The target was ThiS, a bacterial sulfur carrier protein, with this sequence: MQLTVNGQMQLCNDDTTLLEYLQGNGVDVKAVVVELNRIVVKADDFGTTVLTDGNVLEILQFVGGG

The binder was a nanobody, numbered sequentially along its chain, and it began like this: QVQLVESGGGLVQAGGSLTLSCVASGRTSSVKAIGWFRQAPGKEREFVAAILTRYDPTNYADSVKGRFTISRDDAKNTVYLQMNSLKPEETAVYYCAAILSPEVSRDAGDWDYWGQGTQVTVSS

The predicted pose of the binder on its target:
Amino acid sequence: MQLTVNGQMQLCNDDTTLLEYLQGNGVDVKAVVVELNRIVVKADDFGTTVLTDGNVLEILQFVGGG
Amino acid sequence: QVQLVESGGGLVQAGGSLTLSCVASGRTSSVKAIGWFRQAPGKEREFVAAILTRYDPTNYADSVKGRFTISRDDAKNTVYLQMNSLKPEETAVYYCAAILSPEVSRDAGDWDYWGQGTQVTVSS
């Protein structure tokens, strides 16, 4: 299935949860804000949120050395 | 376009406290974070702290953790930097900056809009 993530097209497997997607891309799920189709998903819901074709993710996080 | 205006700089004794303010205006809906950088004479701008707009997460340089607090008042479009236990080496021009990228970097070159700066002088 096809996603848009931070404005760029991505491909991922069907039936992928948001938690699986974030962990698979090396995102620290304790330090991130995620919007799915412009709605914030609470961290407790990452594991039960199933991504579908055409979903738009905005992943806000601090990056770089610190 | 985004405009940022800093205020609150001044002279303070070492160990003292100061609060900086940054008022944002213009097309702020695309801004992902507001942050503070500082530049001492002869040095490059260095990251101090940042806060995501609309959200709670904050990020601090190690040298200021536990002493500085970044916060915001969304009703006033204002971000604050509370600076406690100030040291003479923290004398610098403090700049407010805004970033449009959801990947919020500590690299000054990645930030899109900048204020004019406000001088903070910490006397020994």
């Amino acid at each position: 299935m096809q996603l848009t993530v931070n404005g760029q097209m991505q491909l991922c497997n069907d039936d992928t949860t948001l938690l699986e997607y974030l962990q698979g891309n090396g995102v620290d799920v304790k330090a991130v804000v995620v919007e799915l189709n412009r709605i914030v998903v609470k961290a407790d819901d990452f594991g039960t949120t199933v991504l579908t074709d055409g979903n738009v993710l905005e992943i806000l996080q601090f990056v770089g050395g610190g | 376009q985004v405009q940022l205006v800093e205020s609150g700089g001044g002279l303070v004794q070492a160990g003292g406290s100061l609060t900086l303010s940054c008022v944002a205006s213009g097309r702020t809906s695309s801004v992902k974070a507001i942050g503070w950088f500082r530049q001492a004479p002869g040095k490059e701008r260095e990251f101090v702290a940042a806060i995501l707009t609309r959200y709670d997460p904050t990020n601090y340089a190690d040298s200021v953790k536990g002493r500085f607090t970044i916060s915001r008042d969304d009703a006033k479009n204002t971000v604050y930097l509370q600076m406690n236990s100030l040291k003479p080496e923290e004398t610098a021009v403090y700049y407010c900056a805004a970033i449009l990228s959801p990947e919020v970097s500590r690299d000054a070159g990645d930030w899109d809009y900048w204020g004019q700066g406000t001088q903070v002088t910490v006397s020994s």

The site was a largely hydrophobic patch on the target's strands, made of V33, V40, L60 and F62, bordered by the acidic E35 and E58 and running into a glycine tail. The binder's CDR2 loop covered the patch, while CDR3 paired with the backbone of target Q61 and V63. All the structures and binding effects here were computed, and none was measured.

The first step replaced a residue in the binder's CDR3. With R106N in place, the nanobody was predicted to bind about equally well. Arginine had rested against target G65 and G66 and hydrogen-bonded to the G66 backbone, whereas asparagine only grazed V63 through G65. That hold on the tip of the tail was apparently worth little, perhaps because glycine tails are so flexible. The starting design stayed.

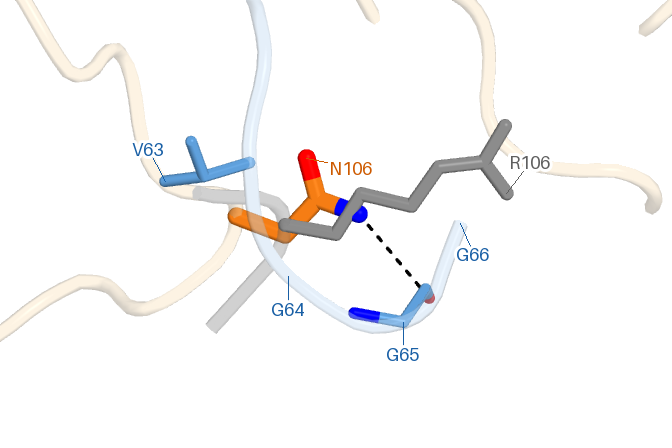
R106N beside target V63 to G66, with the old side chain gray, the new one orange and the target's residues blue. Each close-up shows one of several predicted models, with close polar atoms joined by dashes; the description keeps to bonds found in a majority of the models.

As for P57F+E103Q+R106G, predicted binding was essentially unaffected. In CDR2, phenylalanine extended proline's contact with target V33 to A31, V32 and F62. Glutamine kept glutamate's contact with target V63 and added hydrogen bonds to Q61 and the I59 backbone, while glycine let go of the tail. Elsewhere, binder K32 gained a salt bridge to target E58, and binder A50 met target F62. The added contacts brought no net benefit, and the replacements were dropped.

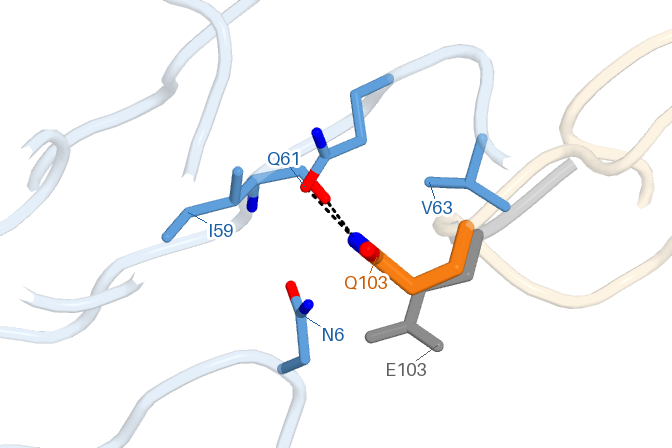
E103Q with target N6, I59, Q61 and V63.

The T58D+R106D variant fell far short of the starting design in predicted binding. Binder T58 had only brushed target F62, and R106 had held the tail, but now the nanobody could not be placed reliably. Extra negative charge may have suited this acidic target poorly, though neither aspartate was tried alone.

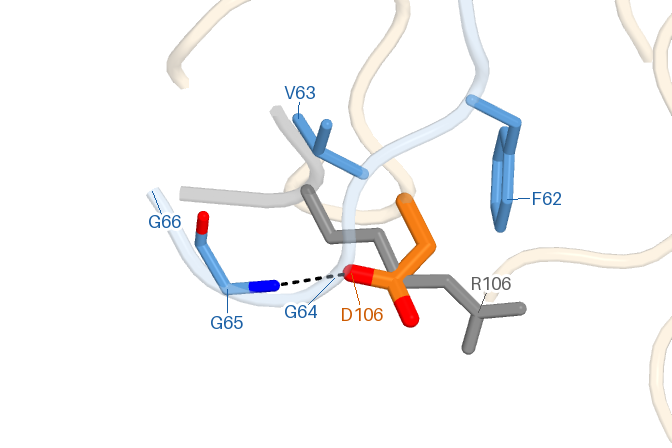
R106D with target F62 through G66.

In the calculation, R106Q left affinity about where it was. Like asparagine, glutamine gave up the hydrogen bond to target G66 and just skimmed V63 through G65. Arginine again looked dispensable, but with nothing gained, it remained.

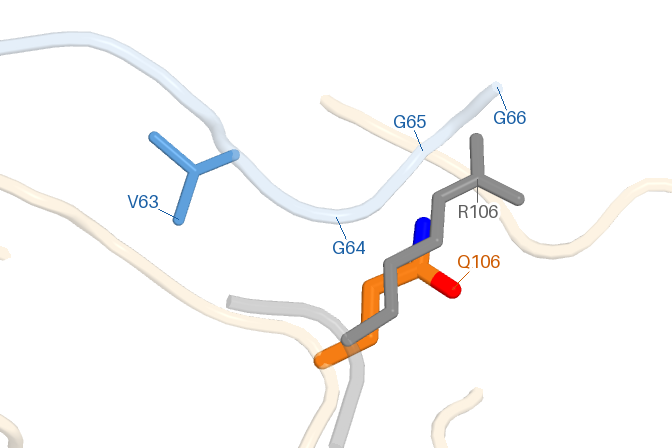
R106Q with target V63 through G66.

Next came N59P, and the direction of predicted binding was sharply downward. Asparagine had lain against target F62, and with proline no dependable complex emerged. Proline restricts the backbone and lacks an amide hydrogen, so it may have distorted this end of CDR2.

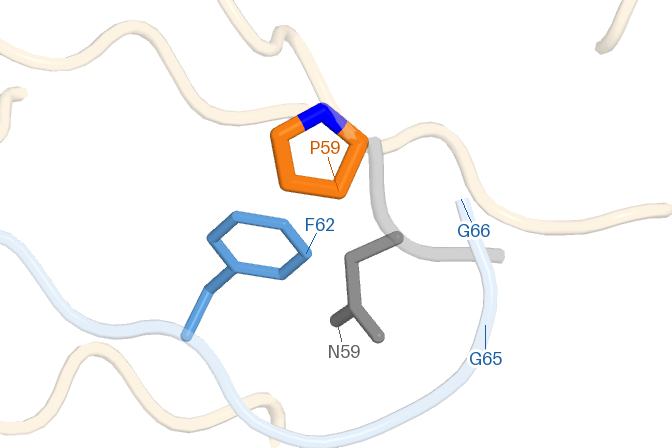
N59P with target F62, G65 and G66.

It seemed that P57L, placed in the starting design, was favorable to predicted binding. Where proline had touched target V33, leucine reached A31 and F62, plausibly because a longer, flexible hydrocarbon fitted that greasy surface better. Binder K32 also formed a salt bridge with target E58, and binder A50 settled against target F62. This became the best design so far.

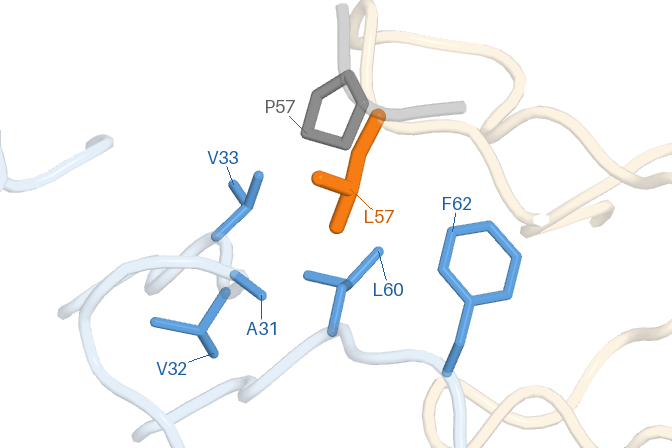
P57L with target A31, V32, V33, L60 and F62.

When Y55W+L57V+S105D was made, the nanobody was expected to bind far worse. Tyrosine had covered target V33 and V40 and hydrogen-bonded to E35, leucine had reached target A31 and F62, and serine had grazed target V63. The variant had no trustworthy placement. A bulkier ring, a shorter hydrocarbon or a new charge could each have been responsible.

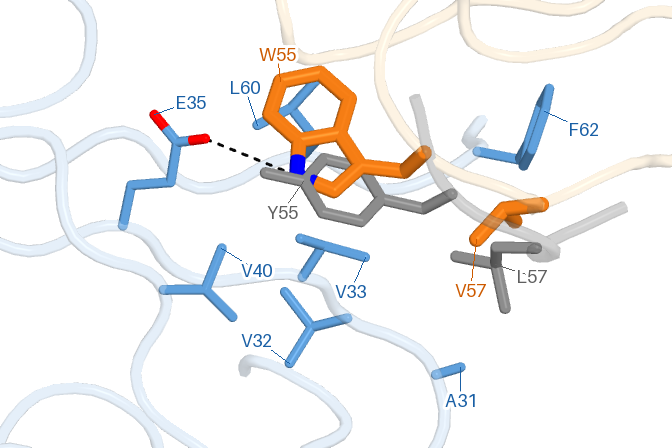
Y55W+L57V with target A31, V33, E35, V40 and F62.

In the case of K32L+R54K+L57V, modelled binding suffered badly, and the geometry of the complex became uncertain. Binder K32, in CDR1, had touched target L60 and formed a salt bridge with E58, which leucine could not do. Binder R54 had paired with target E35, and lysine offered that charge with less reach. Valine again shortened position 57, but its share of the loss could not be separated.

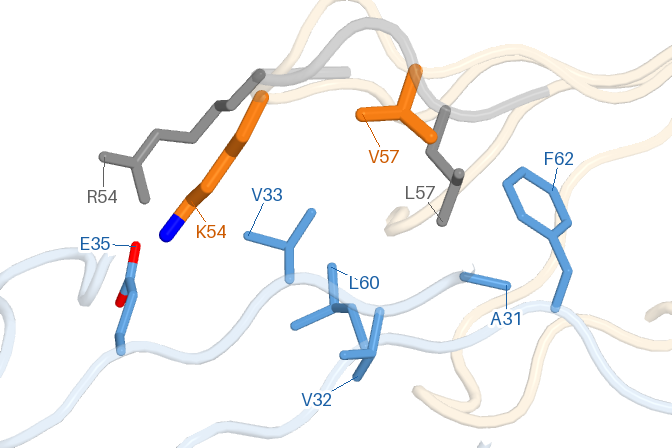
L57V+R54K with target A31, V33, E35 and F62.

The Y55F+N59D+E103T variant outperformed the best design so far in predicted binding. Phenylalanine lost tyrosine's hydrogen bond to target E35 but lay against V33, E35, V40 and L60, so a plain aromatic ring seemed sufficient there. Aspartate kept the contact with target F62, and threonine the one with target V63. The contacts did not reveal which replacement mattered most, and all three were carried forward.

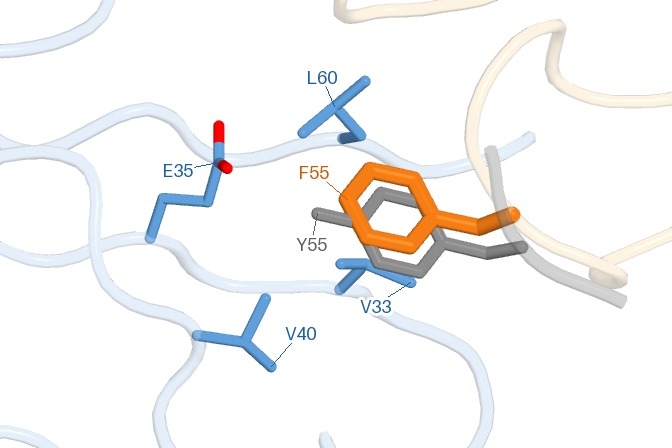
Y55F with target V33, E35, V40 and L60.

In silico, D59W+T103R+S105E lowered affinity greatly. Aspartate had sat against target F62, threonine against V63, and serine at the fringe of V63. All three replacements were larger and may have crowded the target's last strand, but there was no reliable structure to confirm it.

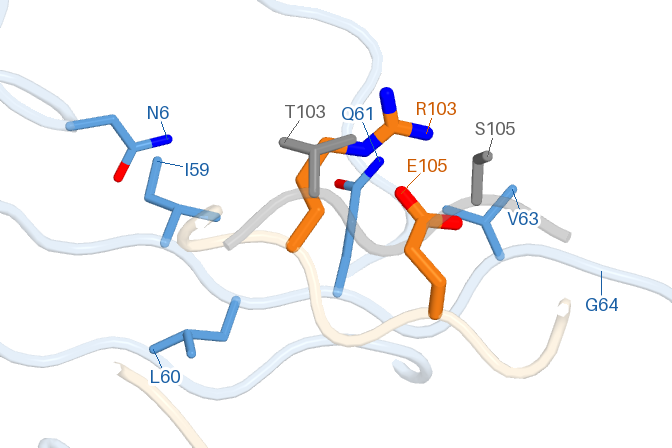
T103R+S105E with target N6, Q61, V63 and G64.

For T58V+D59W, the predicted trend in binding was steeply down. The binder's T58 had grazed target F62 and its D59 had leaned on that ring, while the variant found no convincing position. Tryptophan at 59 had now appeared in two large losses, suggesting limited room, although it had company both times.

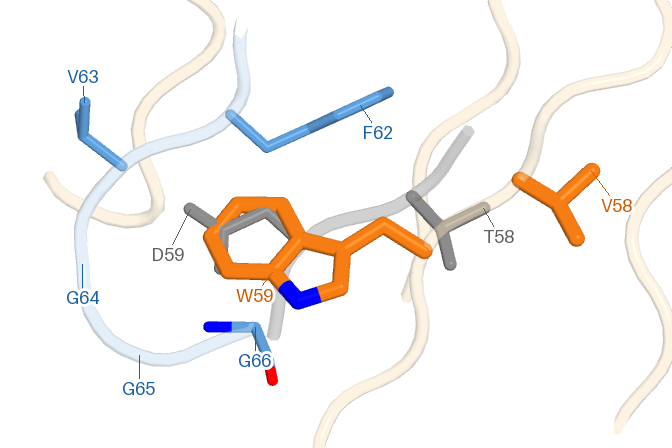
D59W+T58V with target F62 through G66.

On its own, L57G appeared highly unfavorable to computed binding. Leucine had by now been touching target A31, V32 and F62, and without its side chain no credible complex formed. Lost hydrophobic contact and a looser loop were both likely causes, since even the original proline had supplied some hydrocarbon and stiffness.

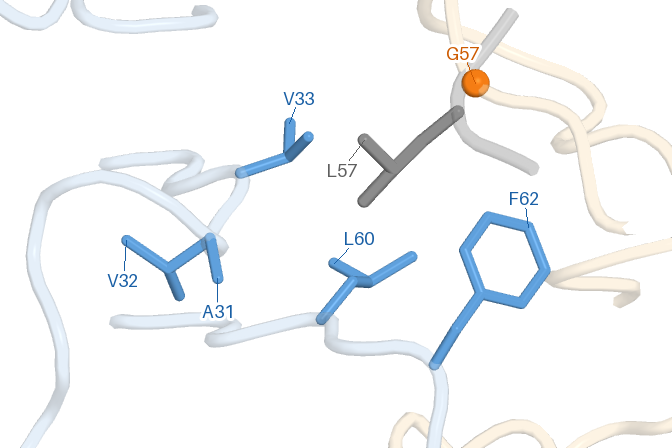
L57G with target A31, V32, V33 and F62.

With T103Q+S105T, the nanobody was predicted to bind worse. Glutamine kept the contact with target V63, added one with Q61 and hydrogen-bonded to the I59 backbone. Threonine at 105, like serine, hardly reached target V63. These contacts did not explain the decline.

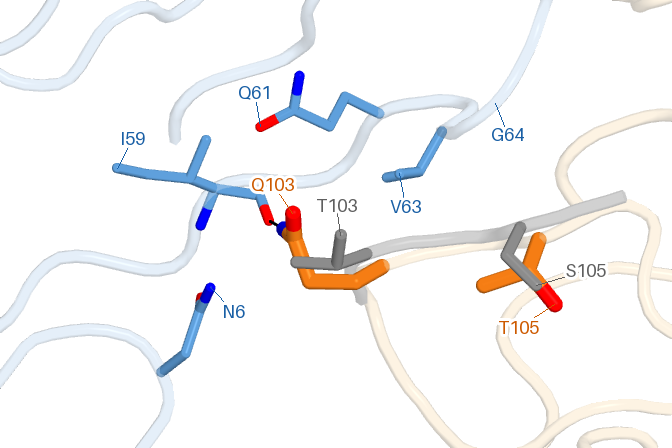
T103Q+S105T with target I59, Q61 and V63.

When it came to V104N, predicted binding suffered severely, leaving no well-defined complex. Valine had made backbone hydrogen bonds with target Q61 and V63 while its side chain lay on F62. Asparagine has the same backbone groups, but it is polar and less inclined to form a strand, so it probably undermined both the pairing and the packing.

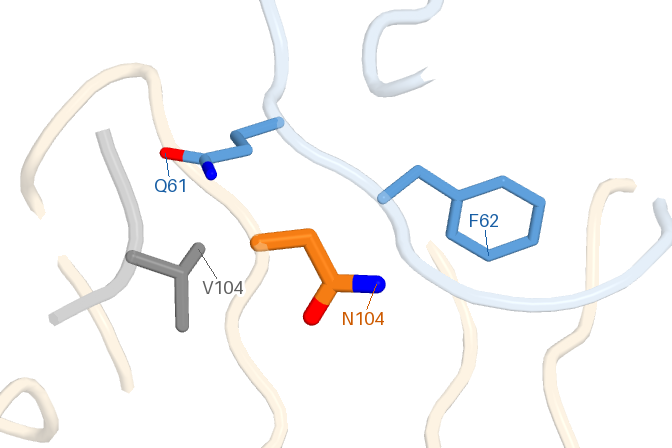
V104N with target Q61 and F62.

The L57N+P102L variant trailed the best design so far by a wide margin in modelled binding, and its placement was uncertain. Asparagine put a polar group where leucine had met target A31, V32 and F62. Binder P102 had nestled against target N6, E58 and L60 and made a backbone hydrogen bond with Q61. Its ring may have shaped CDR3 for that pairing, but either replacement could have done the damage.

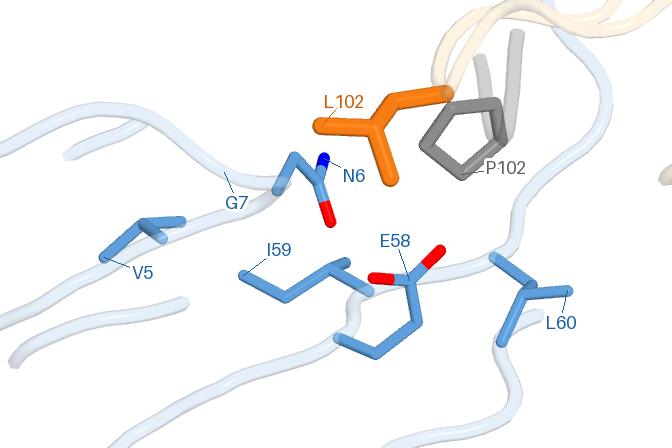
P102L with target N6, E58, I59 and L60.

By computation, L57F+R106G cut affinity substantially. Phenylalanine kept leucine's contacts and added target V33, and binder T103 gained target Q61. Glycine traded arginine's contact with target G65 for faint ones with V63 and G64. So large a loss was not evident from the contacts. The same two residues had been part of a neutral step earlier, but in a different background and against a design with proline at 57.

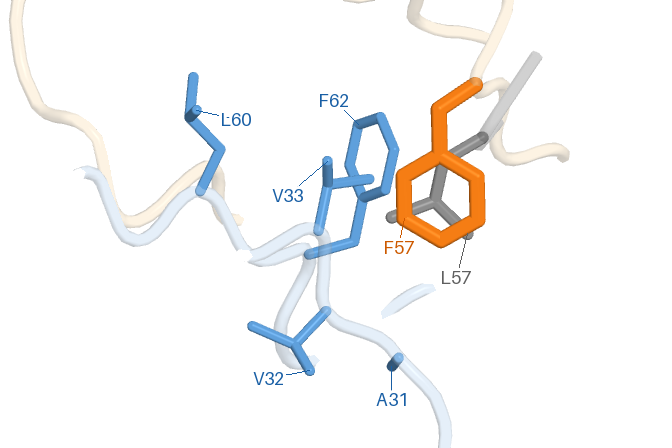
L57F with target A31, V32, V33 and F62.

Then came T58H+R106K, and predicted binding moved upward. Histidine, like threonine, only brushed target F62. Where arginine had rested on target G65, lysine lay against G64 and made a backbone hydrogen bond with V63. Longer strand pairing was a plausible explanation, though lysine was never tried without histidine. Both were carried forward.

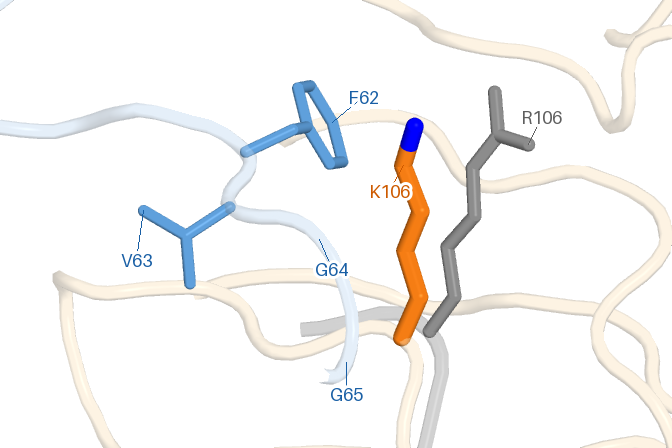
R106K with target F62 through G65.

It appeared that A50L, added to that design, was very unfavorable to predicted binding. Alanine's methyl group had sat against target F62, and with leucine the nanobody had no reliable fit. Most likely the space beside the ring was too tight for it.

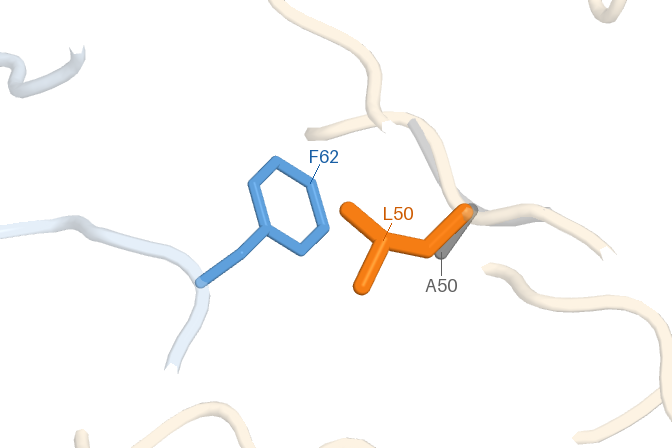
A50L with target F62.

The best design overall therefore carried Y55F+P57L+T58H+N59D+E103T+R106K. It was predicted to bind far better than the start, with moderate confidence in its interface. Its sequence was: QVQLVESGGGLVQAGGSLTLSCVASGRTSSVKAIGWFRQAPGKEREFVAAILTRFDLHDYADSVKGRFTISRDDAKNTVYLQMNSLKPEETAVYYCAAILSPTVSKDAGDWDYWGQGTQVTVSS

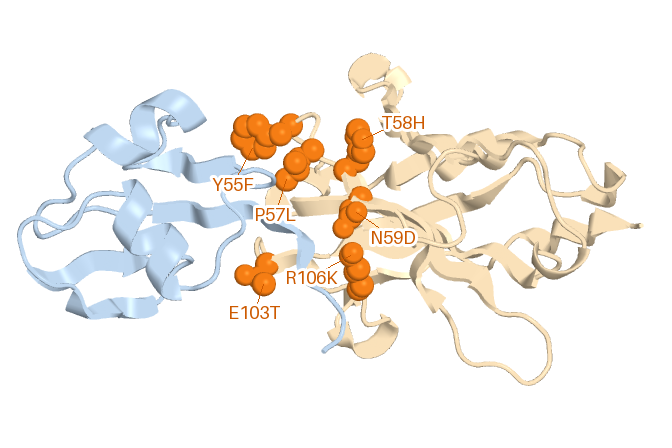
The whole final complex, with the target pale blue, the binder pale orange and the side chains that differ from the start as orange spheres.

So what did ThiS want from a binder? The predictions favored a closely fitted hydrophobic cover around target F62, V33 and L60. On the binder, that meant a small alanine at 50, leucines at 52 and 57, and an aromatic ring at 55, with single replacements supporting the choices at 50 and 57. At the rim, the binder's positive K32 and R54 met the target's E58 and E35.

They also favored a CDR3 that paired, backbone to backbone, with target Q61 and V63, using proline at 102, a hydrophobic, strand-forming valine at 104 and, in the best design, lysine at 106. Modest polar side chains served at binder positions 59 and 103, and extra hydrogen bonds from 103 were no guarantee of improvement.

The clearest things to avoid in the binder were bulk at 50, glycine at 57, proline at 59 and polar asparagine at 104. Less certainly, because they came only in combinations, the predictions also argued against tryptophan at 55 or 59, acidic side chains at 58, 105 or 106, and disturbing the salt bridges at the rim.